Side-chain edits in a nanobody against a phage head-tail adapter protein

Target, a phage head-tail adapter protein from Bacillota: MPIYNDGLFEVFEIIEDDSVQANTSLQSKDISMTYQELGISDRLRSDLDSHDIDIQLKIRVPYVKGFIDSMSVLKIDEHYYKVYNIYHFVDSNGFKQSDITLVNWEGEYDEENGFCQCIK

Starting nanobody, numbered sequentially along its chain: QVQLQESGGGLVQAGGSLRLSCAASERIFGDNYAGWYRQAPGKEREFVATILDDEEPNYADSVKGRFTISRDNAKNTVYLQMNSLKPEDTAVYYCAALGLSGHILGFYWGQGTQVTVSS

Backbone model:
Amino acid sequence: MPIYNDGLFEVFEIIEDDSVQANTSLQSKDISMTYQELGISDRLRSDLDSHDIDIQLKIRVPYVKGFIDSMSVLKIDEHYYKVYNIYHFVDSNGFKQSDITLVNWEGEYDEENGFCQCIK
Amino acid sequence: QVQLQESGGGLVQAGGSLRLSCAASERIFGDNYAGWYRQAPGKEREFVATILDDEEPNYADSVKGRFTISRDNAKNTVYLQMNSLKPEDTAVYYCAALGLSGHILGFYWGQGTQVTVSS
């Protein structure tokens, strides 16, 4: 039985309006999920660092069809993360899970005014 | 918050059949996980079968070919058809599903239903 008790994240998506400037905002899906934190192997970190990819966190969550994708932004505490990679699998107990690799989200989000300079 | 209730357990002779039902109080989130697990006295709870949306079900090796999991999303119900029952299938059977508690997504369990297979 999977155990997801290492932390909690809130799921956001980037919304683009129809203006000529294509203004963007960060909108919460108003759902949080608990996660299991995974270790990042020295080999994986070295391989990704050689491609200038600074992995911050790798997490395991239940699979939910269509809920988190490569355009999602996850908030953990006061930090926002961009999804770098998602890997779906079925464990030996028939549970479908997702391993999500997270990097720092380099967009800017103004929580008071609801605007962001979001990087897709 | 989702609540799960199992039914359909009972006493059956070896070689017989039973159909378990698991009714959910509300729609399982995203038509995602539902599954059956069992626990015999003095043993750990073990996986029996899972069903995920429109994917092929997964079964424990010990029940493959004998048990069939299915769901009726219109009724928020998951079923376990158990055929060719053996005494070693005797256990409390639990259903589990992914659901919401307020805004937090997690797994929920039913209270269990007893299945007893006599020789």
């Amino acid at each position: 039985m999977p155990i997801y008790n290492d932390g909690l994240f809130e799921v956001f998506e980037i919304i683009e309006d129809d203006s000529v400037q294509a203004n963007t905002s960060l909108q919460s899906k108003d759902i949080s999920m608990t996660y299991q934190e995974l270790g990042i192997s020295d080999r994986l970190r070295s391989d990704l660092d050689s491609h200038d990819i600074d992995i911050q966190l790798k997490i395991r969550v239940p699979y939910v069809k269509g809920f988190i994708d490569s355009m999602s932004v996850l908030k953990i505490d006061e930090h926002y993360y961009k999804v770098y990679n998602i890997y779906h699998f079925v464990d030996s107990n028939g549970f479908k899970q997702s391993d999500i690799t997270l990097v720092n989200w380099e967009g800017e989000y103004d929580e008071e005014n609801g605007f962001c300079q979001c990087i897709k | 918050q989702v609540q799960l209730q199992e039914s359909g357990g009972g006493l059956v002779q070896a070689g017989g059949s039973l159909r378990l039902s698991c009714a959910a109080s509300e729609r399982i989130f995203g038509d995602n996980y539902a599954g059956w697990y069992r626990q015999a006295p003095g043993k750990e709870r073990e996986f029996v079968a899972t069903i995920l949306d429109d994917e092929e079900p997964n079964y424990a090796d010990s029940v493959k070919g004998r048990f069939t999991i299915s769901r009726d999303n219109a009724k928020n119900t998951v079923y376990l058809q158990m055929n060719s029952l053996k005494p070693e299938d005797t256990a409390v059977y639990y259903c589990a599903a992914l659901g919401l508690s307020g805004h937090i997504l997690g797994f929920y369990w039913g209270q269990g239903t007893q299945v007893t297979v006599s020789s």

Every structure and binding outcome here is predicted, not measured.

Step 1. Status of Y33W/H103G/I104L: predicted affinity falls below that of the starting design. Before the edits, binder Y33 in CDR1 rests on target F95, and binder H103 in CDR3 hydrogen-bonds to target D30 and S32. Glycine cannot make side-chain bonds, but the variant has no reliable pose, so the cause stays open. The starting design is kept.

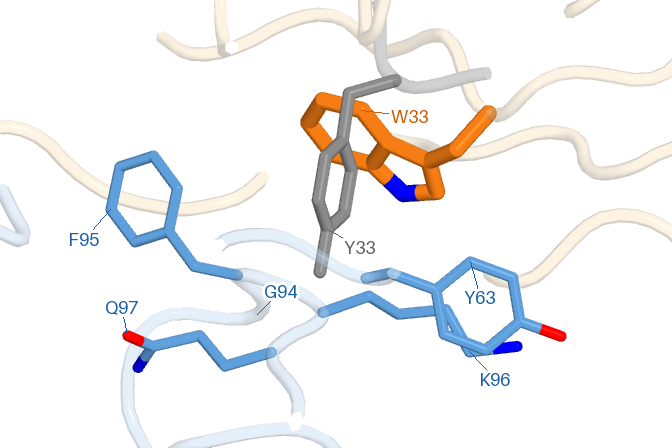
Y33W near target G94, F95 and K96, with the old side chain gray, the new one orange and target residues blue. Here and below, any dashes link polar atoms that lie close in one sampled model; the text counts only contacts that most of the models share.

Step 2. With L105Y/F107Y, the binder is predicted to hold the target more tightly. Binder Y105 keeps leucine's contacts with target S32 and M33, reaches F67 and hydrogen-bonds to the Y63 backbone. Binder Y107 stays on target P62 and trades packing on M1, Y4 and F95 for a bond to the K96 backbone. The pose shifts, and framework E44 and F47 bond to target N93. Tyrosine plausibly suits these sites because they offer backbone partners beside hydrophobic surface. Both edits are carried forward.

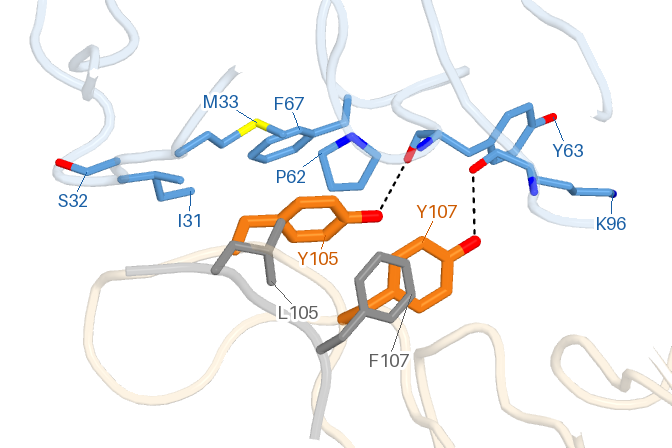
L105Y/F107Y among target S32, M33, P62, Y63, F67 and K96.

Step 3. The H103Y/Y105V variant, built from the best design so far, is a much weaker binder in the prediction. No dependable pose emerges. Valine lacks the reach and hydroxyl of tyrosine, so the contacts with target F67 and Y63 may suffer, although the larger ring at binder position 103 could also matter.

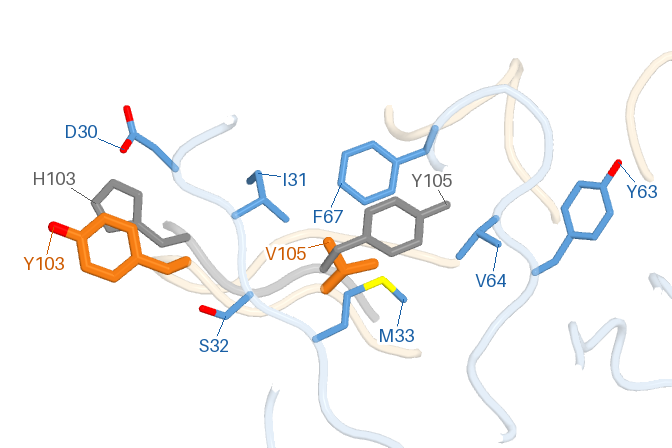
H103Y/Y105V near target D30, S32, M33, Y63 and F67.

Step 4. Status of H103S/I104H/Y105R: computed affinity is far below the best design so far. The binder cannot be placed with confidence. One possible cost is arginine's charge, introduced where tyrosine lies against the nonpolar target residues M33 and F67.

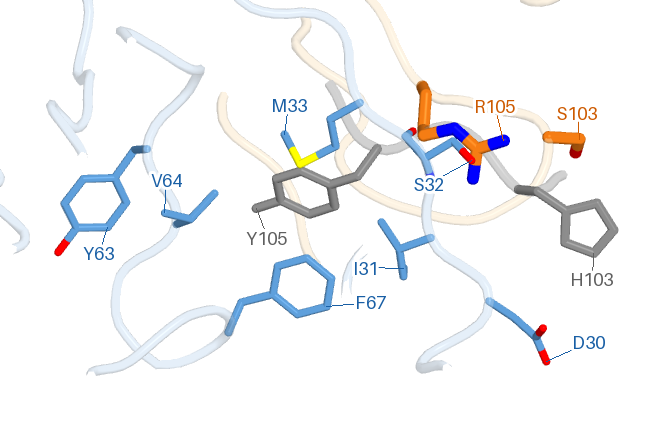
H103S and Y105R near target D30, M33 and F67.

Step 5. With L100V/Y105M, the binder is expected to bind less tightly. Binder V100 still touches target I31, and binder M105 spreads over target I31, M33, V64 and F67. The bond to the target Y63 backbone disappears, however, as do the framework bonds to target N93. Broader hydrophobic contact seems not to repay these losses.

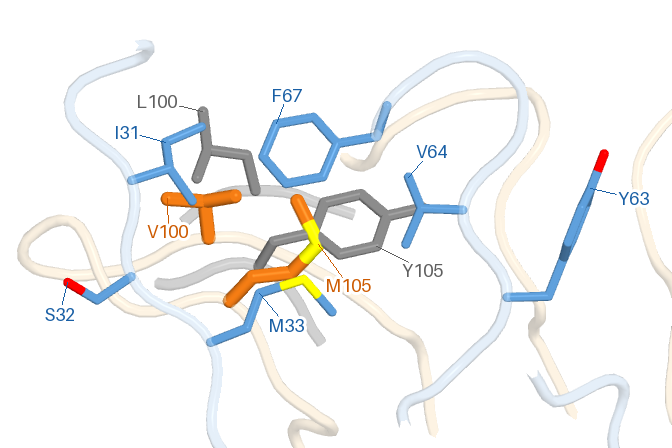
L100V/Y105M beside target I31, M33, V64 and F67.

Step 6. Built from the best design so far, Y33W/H103G/Y107W is predicted to be the weaker binder. Binder W33 gives up tyrosine's hold on target K96 and only grazes G94. Binder G103 keeps the backbone bond to target S32 but releases D30. Binder W107 covers target Y4, P62 and F95, yet loses the bond to the K96 backbone. Each edit removes polar contact, so none can be singled out.

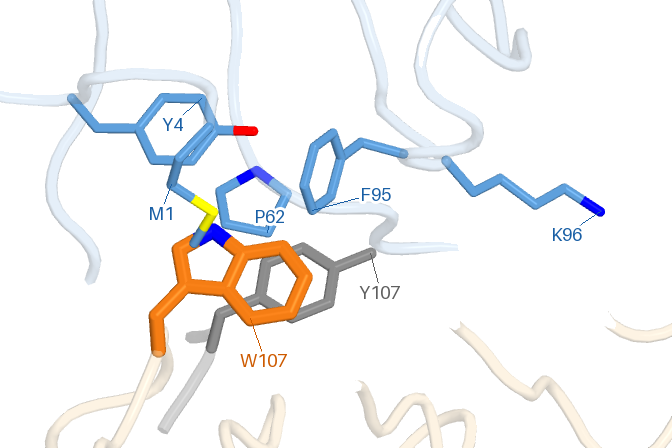
Y107W among target Y4, P62, F95 and K96.

Step 7. Status of I104Q/Y105V/Y107W: modelled affinity drops steeply. In a shifted pose, binder Q104 meets target L8, and binder W107 lies against target M1, Y4, P62 and F95. Binder V105 retains target S32 and M33 but misses F67. The tyrosines' bonds to the target Y63 and K96 backbones are gone, which may outweigh the added packing.

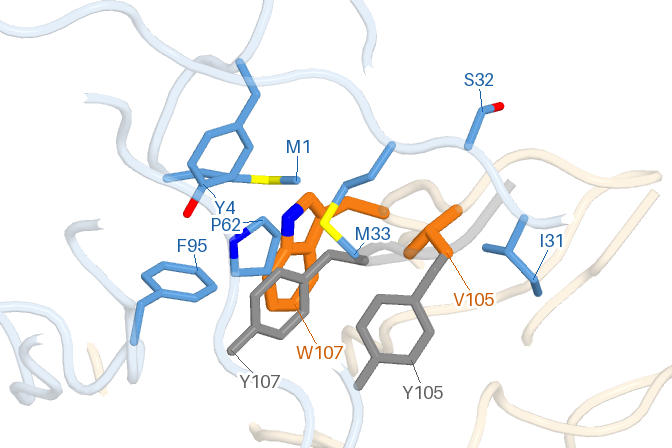
Y105V and Y107W with target M1, Y4, S32, M33, P62 and F95.

Step 8. With Y33D/Y107Q, predicted binding is much looser. Binder D33 forms a salt bridge with target K96, but binder Q107 merely brushes target P62 and F95 and no longer bonds to the K96 backbone. Binder Y105 also loses its bond to target Y63. A flexible amide is probably a poor substitute for a ring lying against proline.

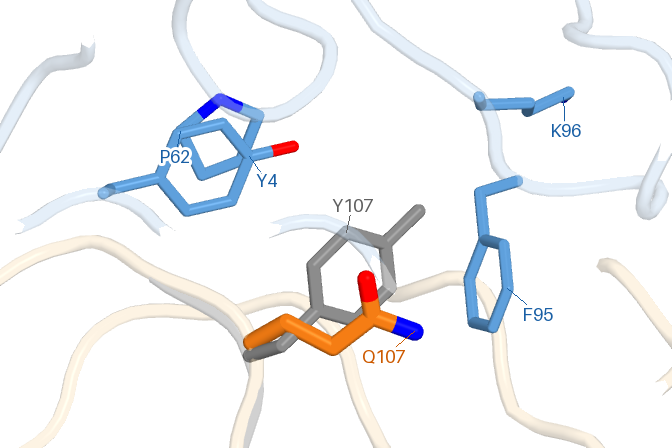
Y107Q near target Y4, P62, F95 and K96.

Step 9. The L100D/G106Q/Y107V variant is computed to be far weaker than the best design so far. Its pose is uncertain, leaving only chemical inference. Aspartate brings charge where leucine touches target I31, glutamine adds bulk near target P62, and valine removes the ring and hydroxyl at binder position 107.

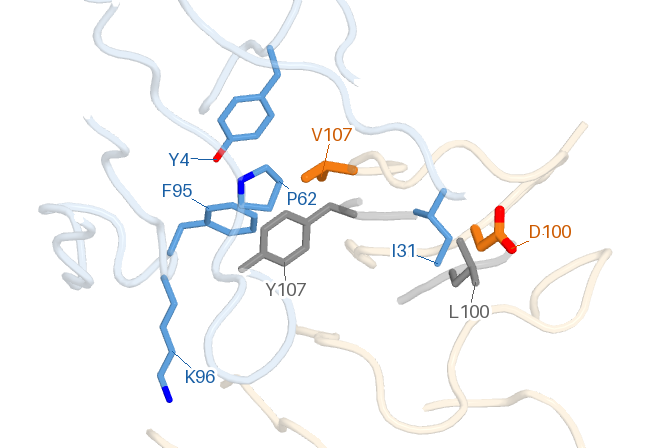
L100D and Y107V with target I31, P62 and K96.

Step 10. Status of I104L/Y105L: predicted affinity is greatly diminished, and no trustworthy pose is found. Binder I104 only skims target L8 and S32, whereas binder Y105 is closely engaged. Losing the tyrosine is therefore the likelier cause, though the edits are not separated.

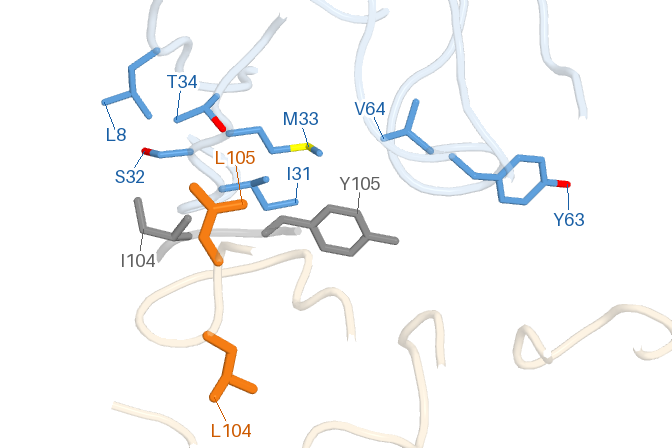
I104L/Y105L near target L8, S32, M33 and Y63.

Step 11. With H103G/I104L/Y105L, the binder is predicted to bind less tightly than the best design so far. Both leucines contact target M33, and binder L105 reaches target F67 but makes no bond to Y63. Binder G103 releases target D30 and bonds through its backbone to S32. Only H103G distinguishes this variant from step 10, and the loss is smaller, so glycine appears helpful here, perhaps by letting the loop settle against the target strand.

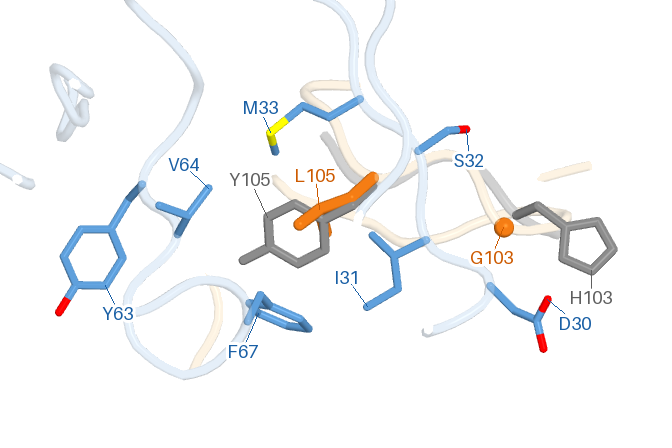
H103G and Y105L beside target D30, S32, M33 and F67.

Step 12. Made from the best design so far, L98D/H103N/Y105F is expected to be a much weaker binder. There is no reliable pose to inspect. Phenylalanine keeps the ring at binder position 105 without the hydroxyl, while aspartate replaces a leucine resting on target Y63. With binder H103 changed too, this is no clean test of the hydroxyl.

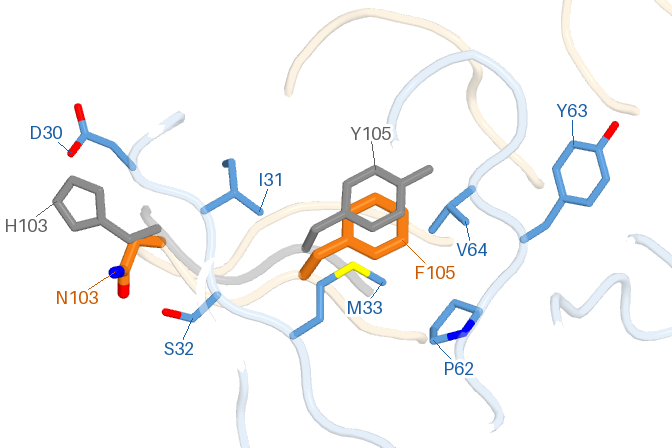
H103N and Y105F near target D30, S32, M33 and Y63.

Step 13. Status of Y33W/L98K: computed affinity falls sharply. Binder position 33 moves from target K96 to F95, and binder K98 exchanges packing on target Y63 for a bond to its backbone. Framework contacts with target N93 and G94 are lost. Lysine may pay more for shedding water than its new bond returns.

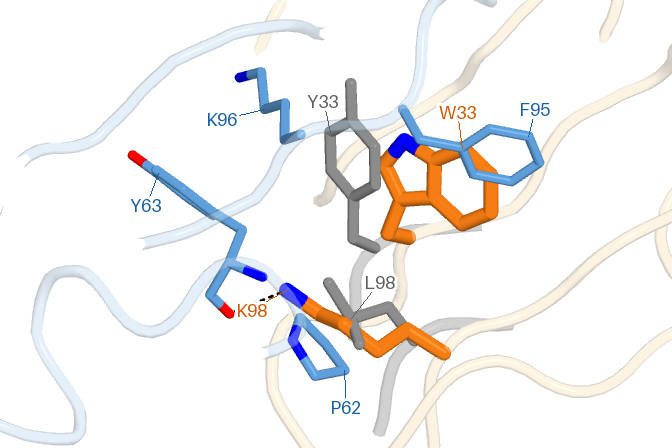
Y33W/L98K among target P62, Y63, F95 and K96.

Step 14. With H103M/Y105A, the modelled binder holds the target far less tightly. Binder M103 leans on target D30 without histidine's hydrogen bonds to it, and binder A105 loses target M33, F67 and Y63. Both positions still pair with the target S32 backbone, suggesting that this pairing needs side-chain support.

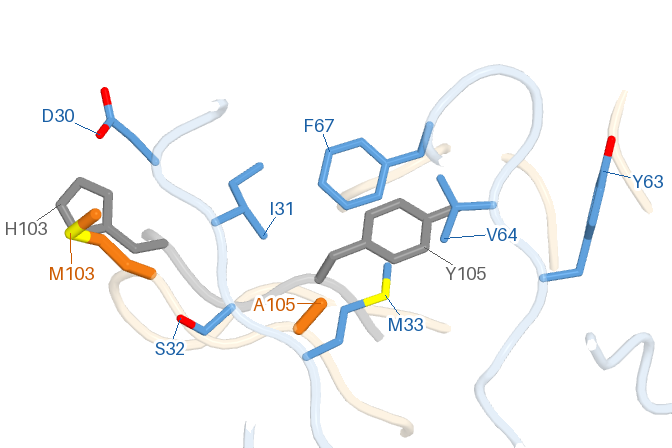
H103M/Y105A with target D30, S32, M33, Y63 and F67.

Step 15. The H103R/Y105I variant is predicted to be much weaker than the best design so far, still that of step 2. Binder R103 gains a salt bridge with target D30, and binder I105 contacts target I31, M33, V64 and F67. As in step 5, the bonds to target Y63 and N93 vanish, and the new contacts apparently do not compensate.

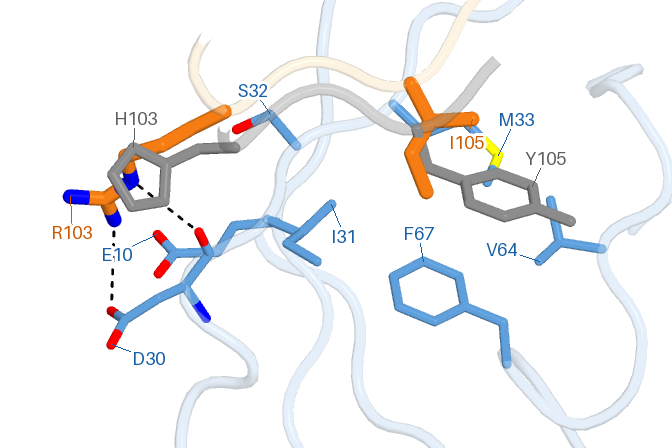
H103R/Y105I beside target D30, I31, M33, V64 and F67.

Step 16. Status of G30S/Y33W/H103G: predicted affinity improves on the best design so far. Binder W33 leaves target K96 to lie on F95 and hydrogen-bond to the G94 backbone, a dual role that suits an indole. Framework Y37 bonds to target N93 in place of framework E44 and F47. Binder G103 keeps only the target S32 pairing, so the D30 bonds seem dispensable. Step 6 differs by having W107 and lacking S30. Because binder S30 makes no lasting target contact, retaining Y107 is the likelier explanation, though serine could act indirectly. All three edits are carried forward.

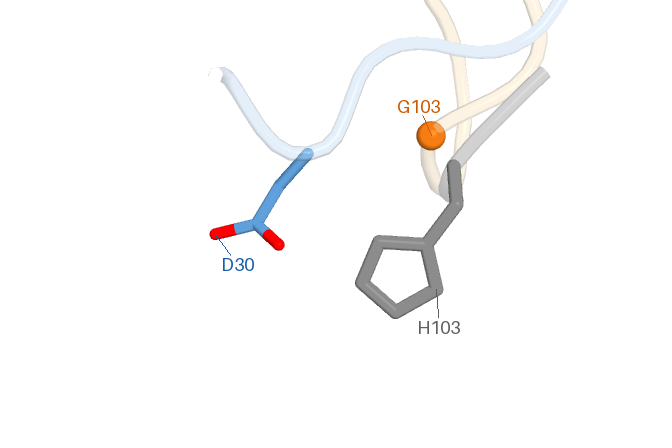
H103G beside target D30.

Step 17. With L52D/I104L, the binder is expected to bind more tightly. In CDR2, D52 swaps leucine's packing on target Y63 and K96 for a salt bridge with K96. Binder L104 settles against target S32, which isoleucine only grazes, while binder L98 eases away from target P62 and Y63. The charge pairing, the closer fit or both could account for the gain. Both edits are kept.

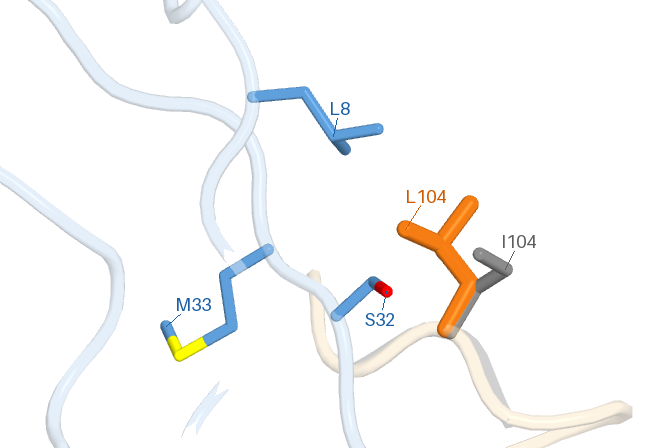
I104L near target L8, S32 and M33.

Step 18. Built from the best design so far, T50E/L98F is computed to be a far weaker binder. Binder E50 trades contact with target G94 for a salt bridge to K96, and binder F98 presses on target P62 and Y63, which leucine hardly reaches. The framework contacts rearrange: binder E44 and F47 regain bonds to target N93, while binder Y37 loses its own and binder W33 comes off target F95. A second acid near binder D52, or the larger ring, may disturb the fit. Neither edit is kept.

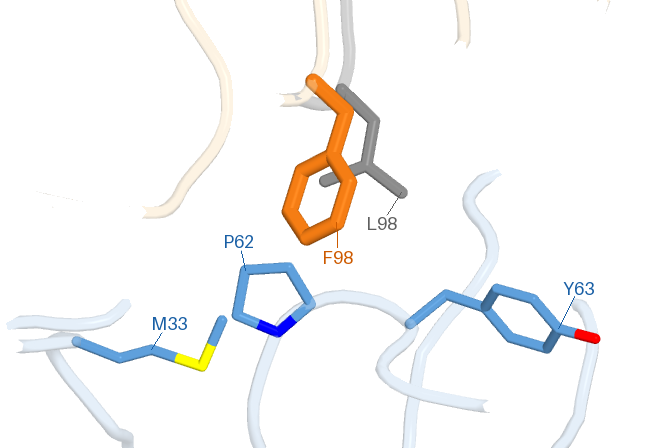
L98F near target M33, P62 and Y63.

The best design overall comes from step 17. It carries G30S/Y33W/L52D/H103G/I104L/L105Y/F107Y and is predicted to bind far more tightly than the start, with a confidently modelled interface.

Final nanobody: QVQLQESGGGLVQAGGSLRLSCAASERIFSDNWAGWYRQAPGKEREFVATIDDDEEPNYADSVKGRFTISRDNAKNTVYLQMNSLKPEDTAVYYCAALGLSGGLYGYYWGQGTQVTVSS

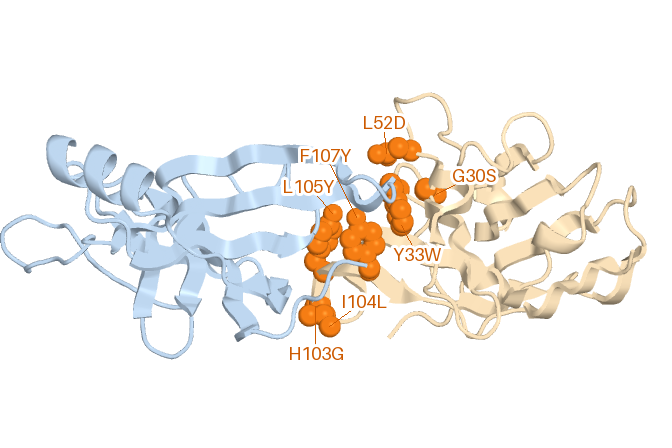
The whole final complex, with the target pale blue, the binder pale orange and side chains that differ from the start as orange spheres.

Against this target, the predictions favor aromatic side chains that both cover nonpolar surface and bond to backbone. Binder Y105 lies on target M33, P62 and F67 and bonds to Y63. Binder Y107 lies on target Y4, P62 and F95 and bonds to K96. Binder W33 lies on target F95 and K96 and bonds to G94.

Around these anchors, they favor a hydrophobic binder L100 against target I31, a small G103 and a leucine at 104 along target S32, and an acidic D52 facing target K96. Framework Y37, R45, F47 and W109 complete the surface over target M1, N93 and F95. Context matters, since the edits that lose in step 1 all appear in the final design.

The predictions argue against replacing either tyrosine at binder positions 105 and 107, putting charge or a larger ring at 98, and adding acids at 50 or 100, although each was tried only alongside other edits. They also disfavor extra packing or a new salt bridge when it comes at the cost of the aromatic anchors.